Mutating a minibinder against an Aha1-like domain

The target is an Activator of Hsp90 ATPase homologue 1/2-like C-terminal domain-containing protein from Actinomycetes: MSTTTARTQTHATFVLERDYAAPVDRVWAAFADPDLKKQWFGGGDFEDVEVSEDFRVGGVAINSGTMNGQRSEFRATYTDIVDRERIVYVYDMWNDGVHASTSITTVVLEPTEAGTHLTFTEQGVHLDGVHGPGPEAAAGREHGTGWLLDRIADVVERA

The starting design is an 89-residue minibinder: SRALAIRLASVARRADSMEVYEIADRYNARRRRSPRRDADADRADLAQLRALAKEYARENGESDIEGYSVDDFSADDIDLIFDLIFAFF

Modelled complex:
């Protein structure tokens, strides 16, 4: 089977929700403060790591690293930020220099009596099977995002 | 060891299958619900993950993930494996 000449584009949308036992300011900081973000976003054990955060509209976030000889690259541009309420960004992923996906992510925070409710919505396209078959790559992104959102609780729910 | 954890995670990440995701979800839910580790359940999840990774490696002509027991991984190694599978890098 020749997979190098076939073009595919698999679109997916997912919505995840979490309730954190932490005030909105604390949950917001997990996204806005690079020192907190690096504690849950992952990749700390990768080689040749590149991380930068410019958390403002028009700003760029970069997260890249190499694991077992394979390079992963993440680059996002923030398109909308409403303080303590909403973040929107568009991001791309590359595997070994090959464009794997493009996505739009929307994070919404709402204060609750017990803390903060987070809604994470992502819409994307997975290209050419770069990170496995499209439907599986989309499912993996959703499960991996859920894993990372649960790690936010580890960061924000500590006194 | 850390090197073995990285290799297993790398293969499992490339396998990119619903079975891997189901194992990870079960592990995560158990870890988040209990302050105490359930070592037998954690090792069972790791054994299933290893079996899936080995089948993927065999089917794709990759280096084998052999020569170690699930007992060779610490609790921190198991957490690392899943963190590496899902890192956004």
């Amino acid at each position: 089977m020749s997979t190098t000449t076939a073009r595919t584009q698999t679109h997916a949308t997912f919505v995840l929700e979490r309730d954190y036992a932490a005030p909105v300011d604390r949950v917001w900081a997990a996204f806005a403060d690079p020192d907190l973000k690096k504690q849950w976003f992952g990749g700390g054990d990768f080689e040749d790591v590149e991380v930068s955060e410019d958390f403002r509209v028009g700003g760029v976030a970069i997260n890249s690293g190499t694991m077992n000889g394979q390079r992963s690259e993440f680059r996002a541009t923030y398109t909308d930020i409403v303080d303590r309420e909403r973040i929107v960004y568009v991001y791309d992923m590359w595997n070994d220099g090959v464009h794997a996906s493009t996505s739009i992510t929307t994070v919404v925070l709402e204060p609750t009596e017990a803390g903060t409710h987070l809604t994470f919505t992502e819409q994307g396209v997975h290209l050419d099977g770069v990170h496995g078959p499209g439907p599986e790559a989309a499912a993996g992104r959703e499960h991996g995002t859920g894993w990372l959102l649960d790690r936010i609780a580890d960061v924000v729910e500590r006194a | 060891s850390r090197a073995l954890a990285i290799r297993l995670a790398s293969v499992a990440r490339r396998a990119d299958s619903m079975e891997v995701y189901e194992i990870a979800d079960r592990y995560n839910a158990r870890r988040r619900r209990s302050p105490r580790r359930d070592a037998d359940a954690d090792r069972a999840d790791l054994a299933q993950l290893r079996a899936l990774a080995k089948e993927y490696a065999r089917e794709n002509g990759e280096s084998d993930i052999e020569g170690y027991s699930v007992d060779d991984f610490s609790a921190d190694d198991i957490d690392l494996i899943f963190d590496l599978i899902f890192a956004f890098f």

On one side of the target's site is a helix bearing Glu136, His143, Trp147 and Asp154. On the other are strands and loops carrying Asp45, Phe46, Met67 and Asn68. The binder sets its helix 2 against the first side and its helix 1 against the second, while helix 4 and a short C-terminal tail reach both.

All structures and binding changes here are computed, and none has been checked by experiment. Each round mutates the template, meaning the best design so far, and is judged against it.

Round 1. Gain, loss or no change from R2D? Prediction: essentially no change. Arg2, in binder helix 1, forms a salt bridge with target Asp45, whereas aspartate finds no lasting partner. Since even reversing the charge is tolerated, the bridge probably contributes little. The template keeps Arg2.

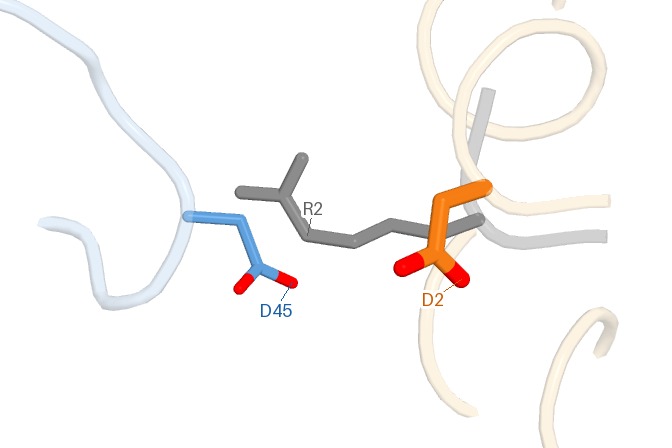
R2D beside target Asp45, with the old side chain in gray, the new one in orange and target residues in blue. Dashes in these pictures mark polar contacts in a single prediction; a bond that most other predictions lack is treated as absent in the text.

Round 2. What does D25L do to the interaction with the target? Prediction: it loosens the interaction greatly. Asp25, in binder helix 2, rests against target His143 and hydrogen-bonds to it. Leucine is similar in size but cannot make that bond, which may be why the variant has no reliable modelled placement. Asp25 stays.

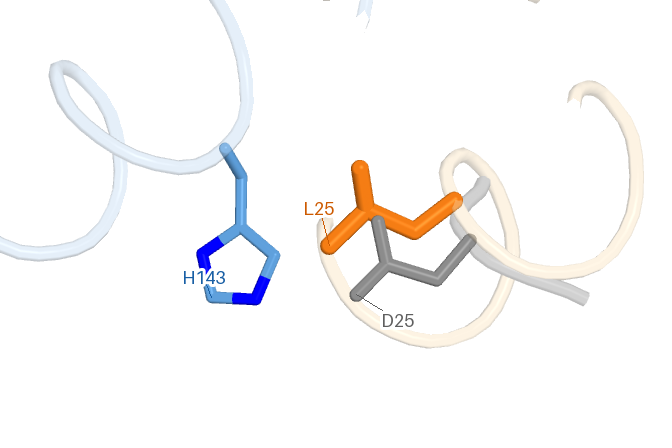
D25L overlaid on the template's pose, next to target His143.

Round 3. In which direction does F86Y shift affinity? Prediction: downward; affinity likely drops. In binder helix 4, either ring lies against target His143, Gly144 and Trp147. With tyrosine, the tail gains contacts to target Gly43, Met93 and Gly144, but helix 2 loses its packing on target Ala139 and Trp147 and its salt bridge to Asp154. Accommodating the hydroxyl may shift the binder at helix 2's expense. Phe86 stays.

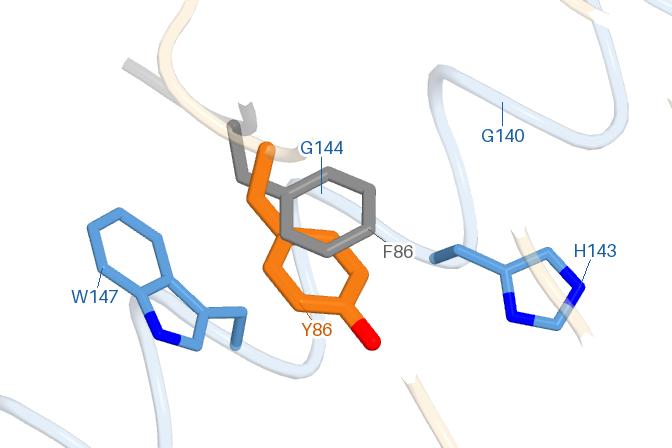
F86Y among target Gly140, His143, Gly144 and Trp147.

Round 4. Does Y21T make this a weaker binder? Prediction: yes, much weaker. Tyr21, in binder helix 2, lies across target Ala139, Gly140 and His143 and hydrogen-bonds to the backbone of Glu136. Small alanine and glycine leave a flat patch that suits a ring. Threonine is presumably too short to cover it, and no convincing complex emerges. The mutation is dropped.

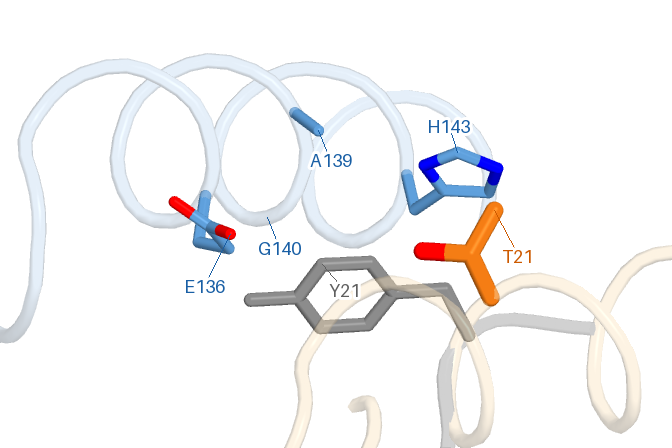
Y21T overlaid on the template's pose, with target Glu136, Ala139, Gly140 and His143.

Round 5. Is S10T a gain, a loss or neither? Prediction: neither. Ser10, in binder helix 1, touches target Asn68 and hydrogen-bonds to it. Threonine keeps the contact without the bond, so either the bond is worth little or the added methyl compensates. The template keeps Ser10.

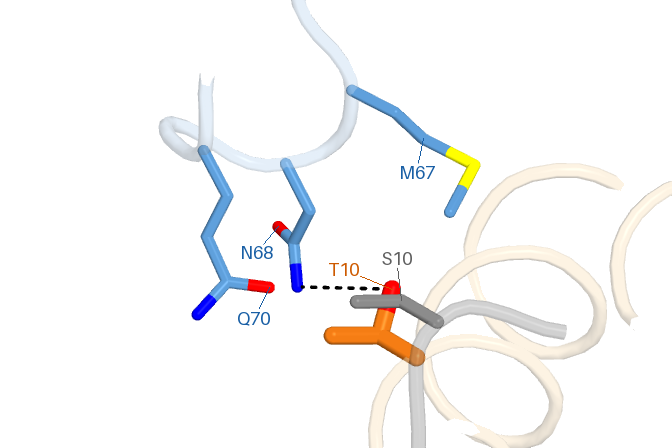
S10T near target Met67, Asn68 and Gln70.

Round 6. What do F86Y and F88Y together do to the interaction? Prediction: they loosen it. Binder position 86 keeps its partners. In the tail, position 88 leaves target Leu148 for Met93 and Arg141 and adds a backbone hydrogen bond with Ser72. As in round 3, binder Phe89 gains target Gly43 and Met93, while binder Tyr21 loses target Ala139. F86Y alone is also unfavorable, so F88Y cannot be assigned the blame. Neither is kept.

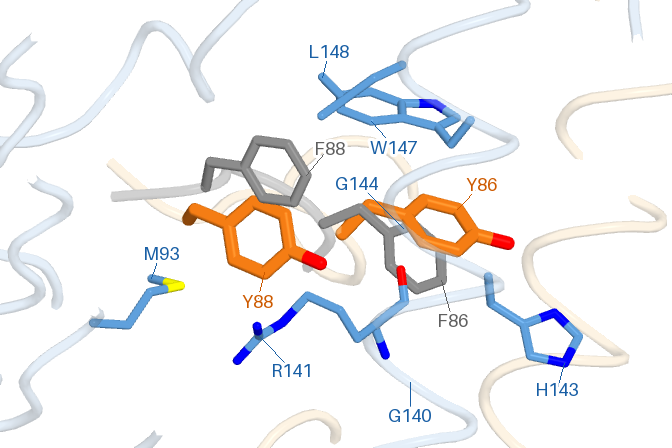
F86Y and F88Y with target Met93, Arg141, His143, Trp147 and Leu148.

Round 7. Which way does R14H move affinity? Prediction: neither way; affinity is likely unchanged. Arg14, in binder helix 1, only grazes target Asn68 and Gln70. Histidine hydrogen-bonds to Gln70, and binder Phe88 picks up target Gly65. A hydrogen bond at the rim competes with water, which may explain the lack of benefit. Arg14 stays.

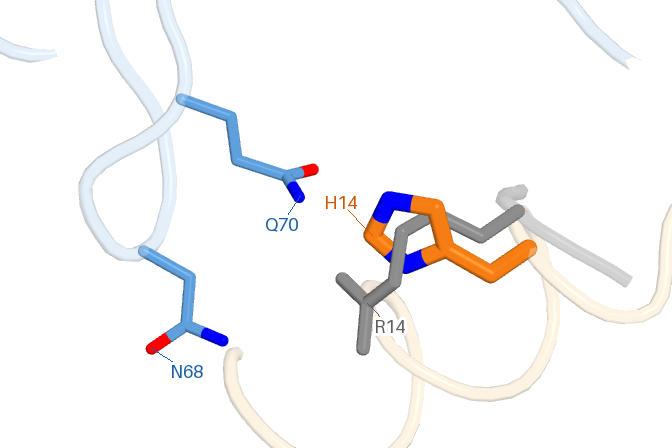
R14H beside target Asn68 and Gln70.

Round 8. Does D25I weaken binding? Prediction: yes, severely. Isoleucine cannot replace the hydrogen bond from binder Asp25 to target His143, and the variant cannot be placed with confidence. Together with the leucine result, this suggests that the histidine needs a polar partner here. The template is unchanged.

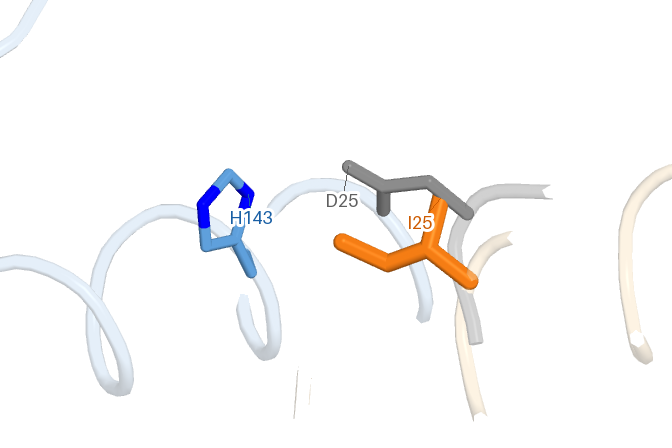
D25I next to target His143.

Round 9. Gain, loss or no change from Y21Q? Prediction: a large loss. Glutamine reaches further than threonine and can hydrogen-bond, yet it too yields no dependable complex. It probably lacks the broad, rigid face that binder Tyr21 presents to target Ala139, Gly140 and His143. Tyr21 stays.

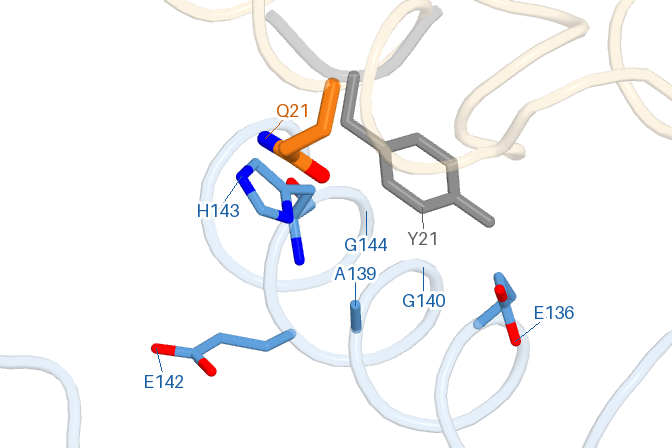
Y21Q overlaid on the template's pose, with target Glu136, Ala139, Gly140 and His143.

Round 10. What does Y21A do to the interaction? Prediction: it loosens it drastically. Alanine removes both the ring and the hydroxyl that reaches target Glu136, leaving the binder's placement uncertain. A nonpolar replacement thus fares like the polar ones, pointing to the missing tyrosine as the common cause. The mutation is discarded.

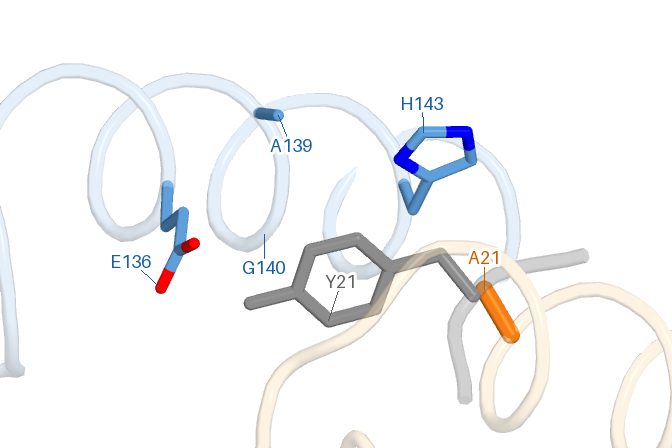
Y21A facing target Glu136, Ala139, Gly140 and His143.

Round 11. In which direction does F82E shift affinity? Prediction: steeply downward. Phe82, in binder helix 4, has no persistent target contact, so lost contacts do not explain why the variant lacks a credible bound arrangement. The ring may support the binder's own fold, where a charge would be costly. Phe82 stays.

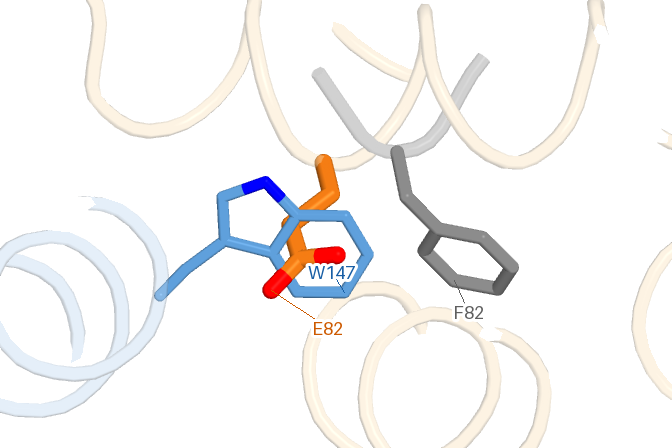
F82E overlaid on the template's pose, with target Trp147.

Round 12. Do R2K and R32P make this a weaker binder? Prediction: yes, far weaker. Binder Arg2 and Arg32 form salt bridges with target Asp45 and Asp154 respectively, and the double mutant has no trustworthy placement. Proline is the likelier cause, since it removes a charge and can disrupt helix 2, while position 2 tolerates even aspartate. Neither mutation is tested alone, however, and neither is kept.

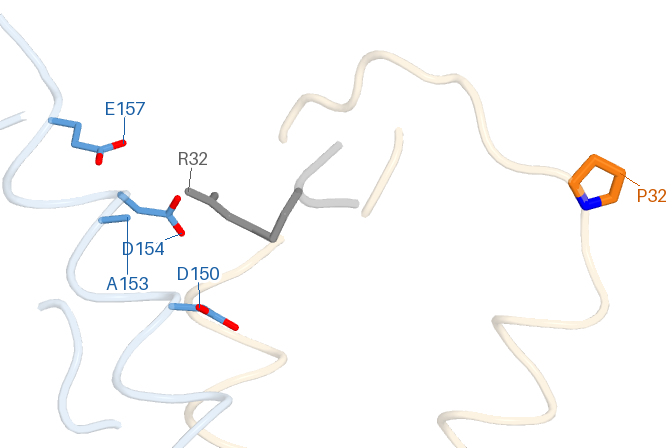
R32P overlaid on the template's pose, near target Asp150, Ala153, Asp154 and Glu157.

Round 13. Is N28H a gain, a loss or neither? Prediction: a gain. Asn28, in binder helix 2, leans on target Trp147, and so does histidine. The unchanged partner leaves the reason open, though an aromatic imidazole may fit against the indole better than an amide does. N28H enters the template.

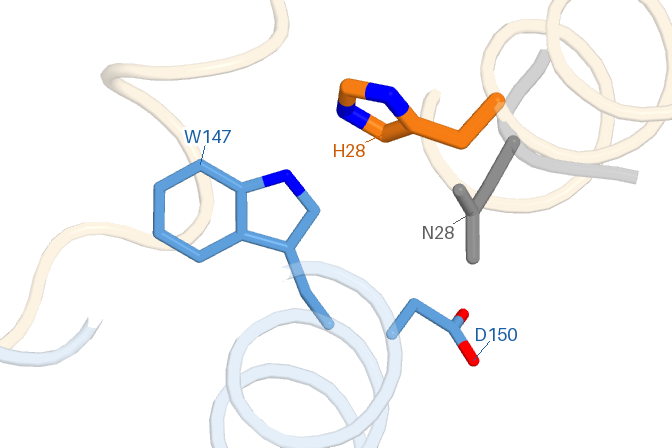
N28H beside target Trp147 and Asp150.

Round 14. What does D16A do to the interaction? Prediction: it tightens it. In this template, binder loop residue Asp16 only brushes target His131, Gly132, Pro133, Glu136 and Ala137. Alanine skims all but the last, and binder Phe89 loses target Gly42. These contacts offer no clear explanation, but removing a negative charge near target Glu136 may ease repulsion. D16A joins N28H in the template.

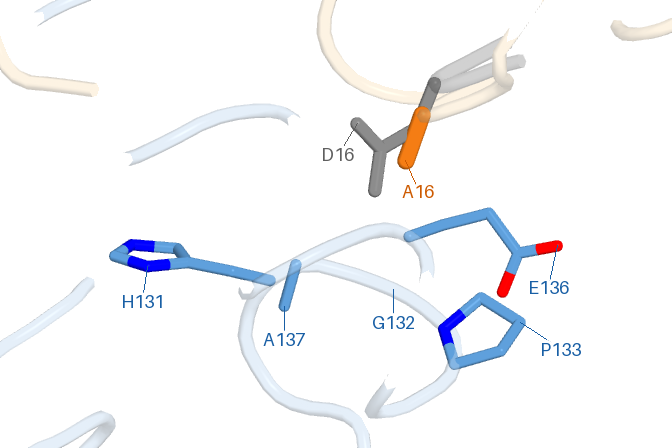
D16A near target His131, Gly132, Pro133, Glu136 and Ala137.

Round 15. Which way do F88L and F89R move affinity? Prediction: upward; affinity likely rises. The template's tail now sits differently than at the start, with Phe88 against target Phe46, Asn63, Ser64, Gly65, Ser72 and Met93. Leucine trades Gly65 and Met93 for Gly42 and Gly43 and adds a backbone hydrogen bond with Ser72. Binder Phe89 rests on target Arg141, Gly144, Thr145 and Leu148. Arginine gives up that packing, keeps a backbone hydrogen bond with Arg141, and reaches target His131, touching it and bonding to its backbone. Binder Ile6 also gains target Asn68. Leucine's compactness and arginine's polar reach may both help, but their effects cannot be separated. Both are kept.

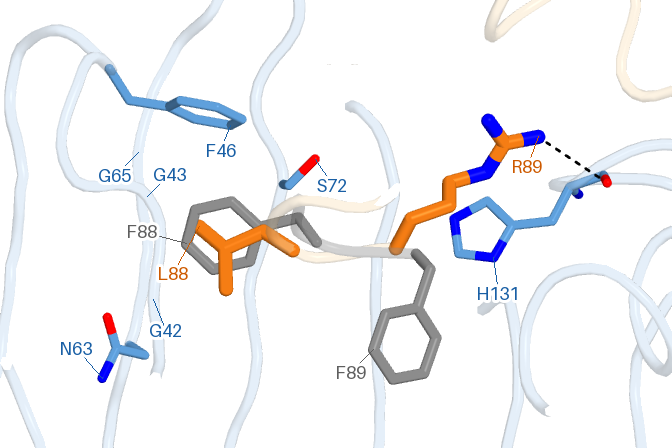
F88L and F89R with target Gly42, Gly43, Phe46, Asn63, Ser72 and His131.

The best design carries D16A, N28H, F88L and F89R, has a confidently modelled interface, and is predicted to bind far better than the start: SRALAIRLASVARRAASMEVYEIADRYHARRRRSPRRDADADRADLAQLRALAKEYARENGESDIEGYSVDDFSADDIDLIFDLIFALR

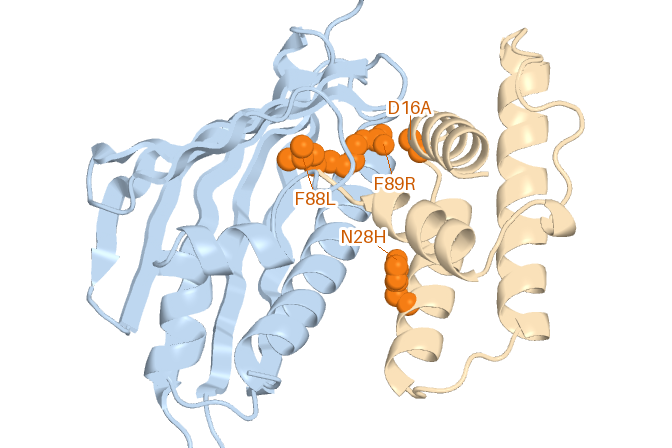
The final complex, with the target in pale blue, the binder in pale orange and the mutated side chains as orange spheres.

So what does this target want? The predictions favor a binder anchored around target His143, with tyrosine at binder position 21 covering the flat patch, aspartate at 25 supplying a hydrogen bond, and phenylalanine at 86. Further along the helix, they favor histidine at binder position 28 against target Trp147, and the best design retains Arg32 opposite target Asp154.

Across the site, binder Ile6, Leu84 and Ala87 provide nonpolar cover for target Met67 and Phe46. The predictions prefer Leu88 and Arg89 as a pair in the binder's tail, and alanine over aspartate at 16. Binder positions 2, 10 and 14 tolerate the single mutations tried, without benefit.

The models argue against smaller, nonaromatic residues at binder position 21, branched hydrophobic ones at 25, tyrosine at 86 and, probably, proline at 32. They also disfavor glutamate at 82, where the phenylalanine appears to matter even without steadily touching the target.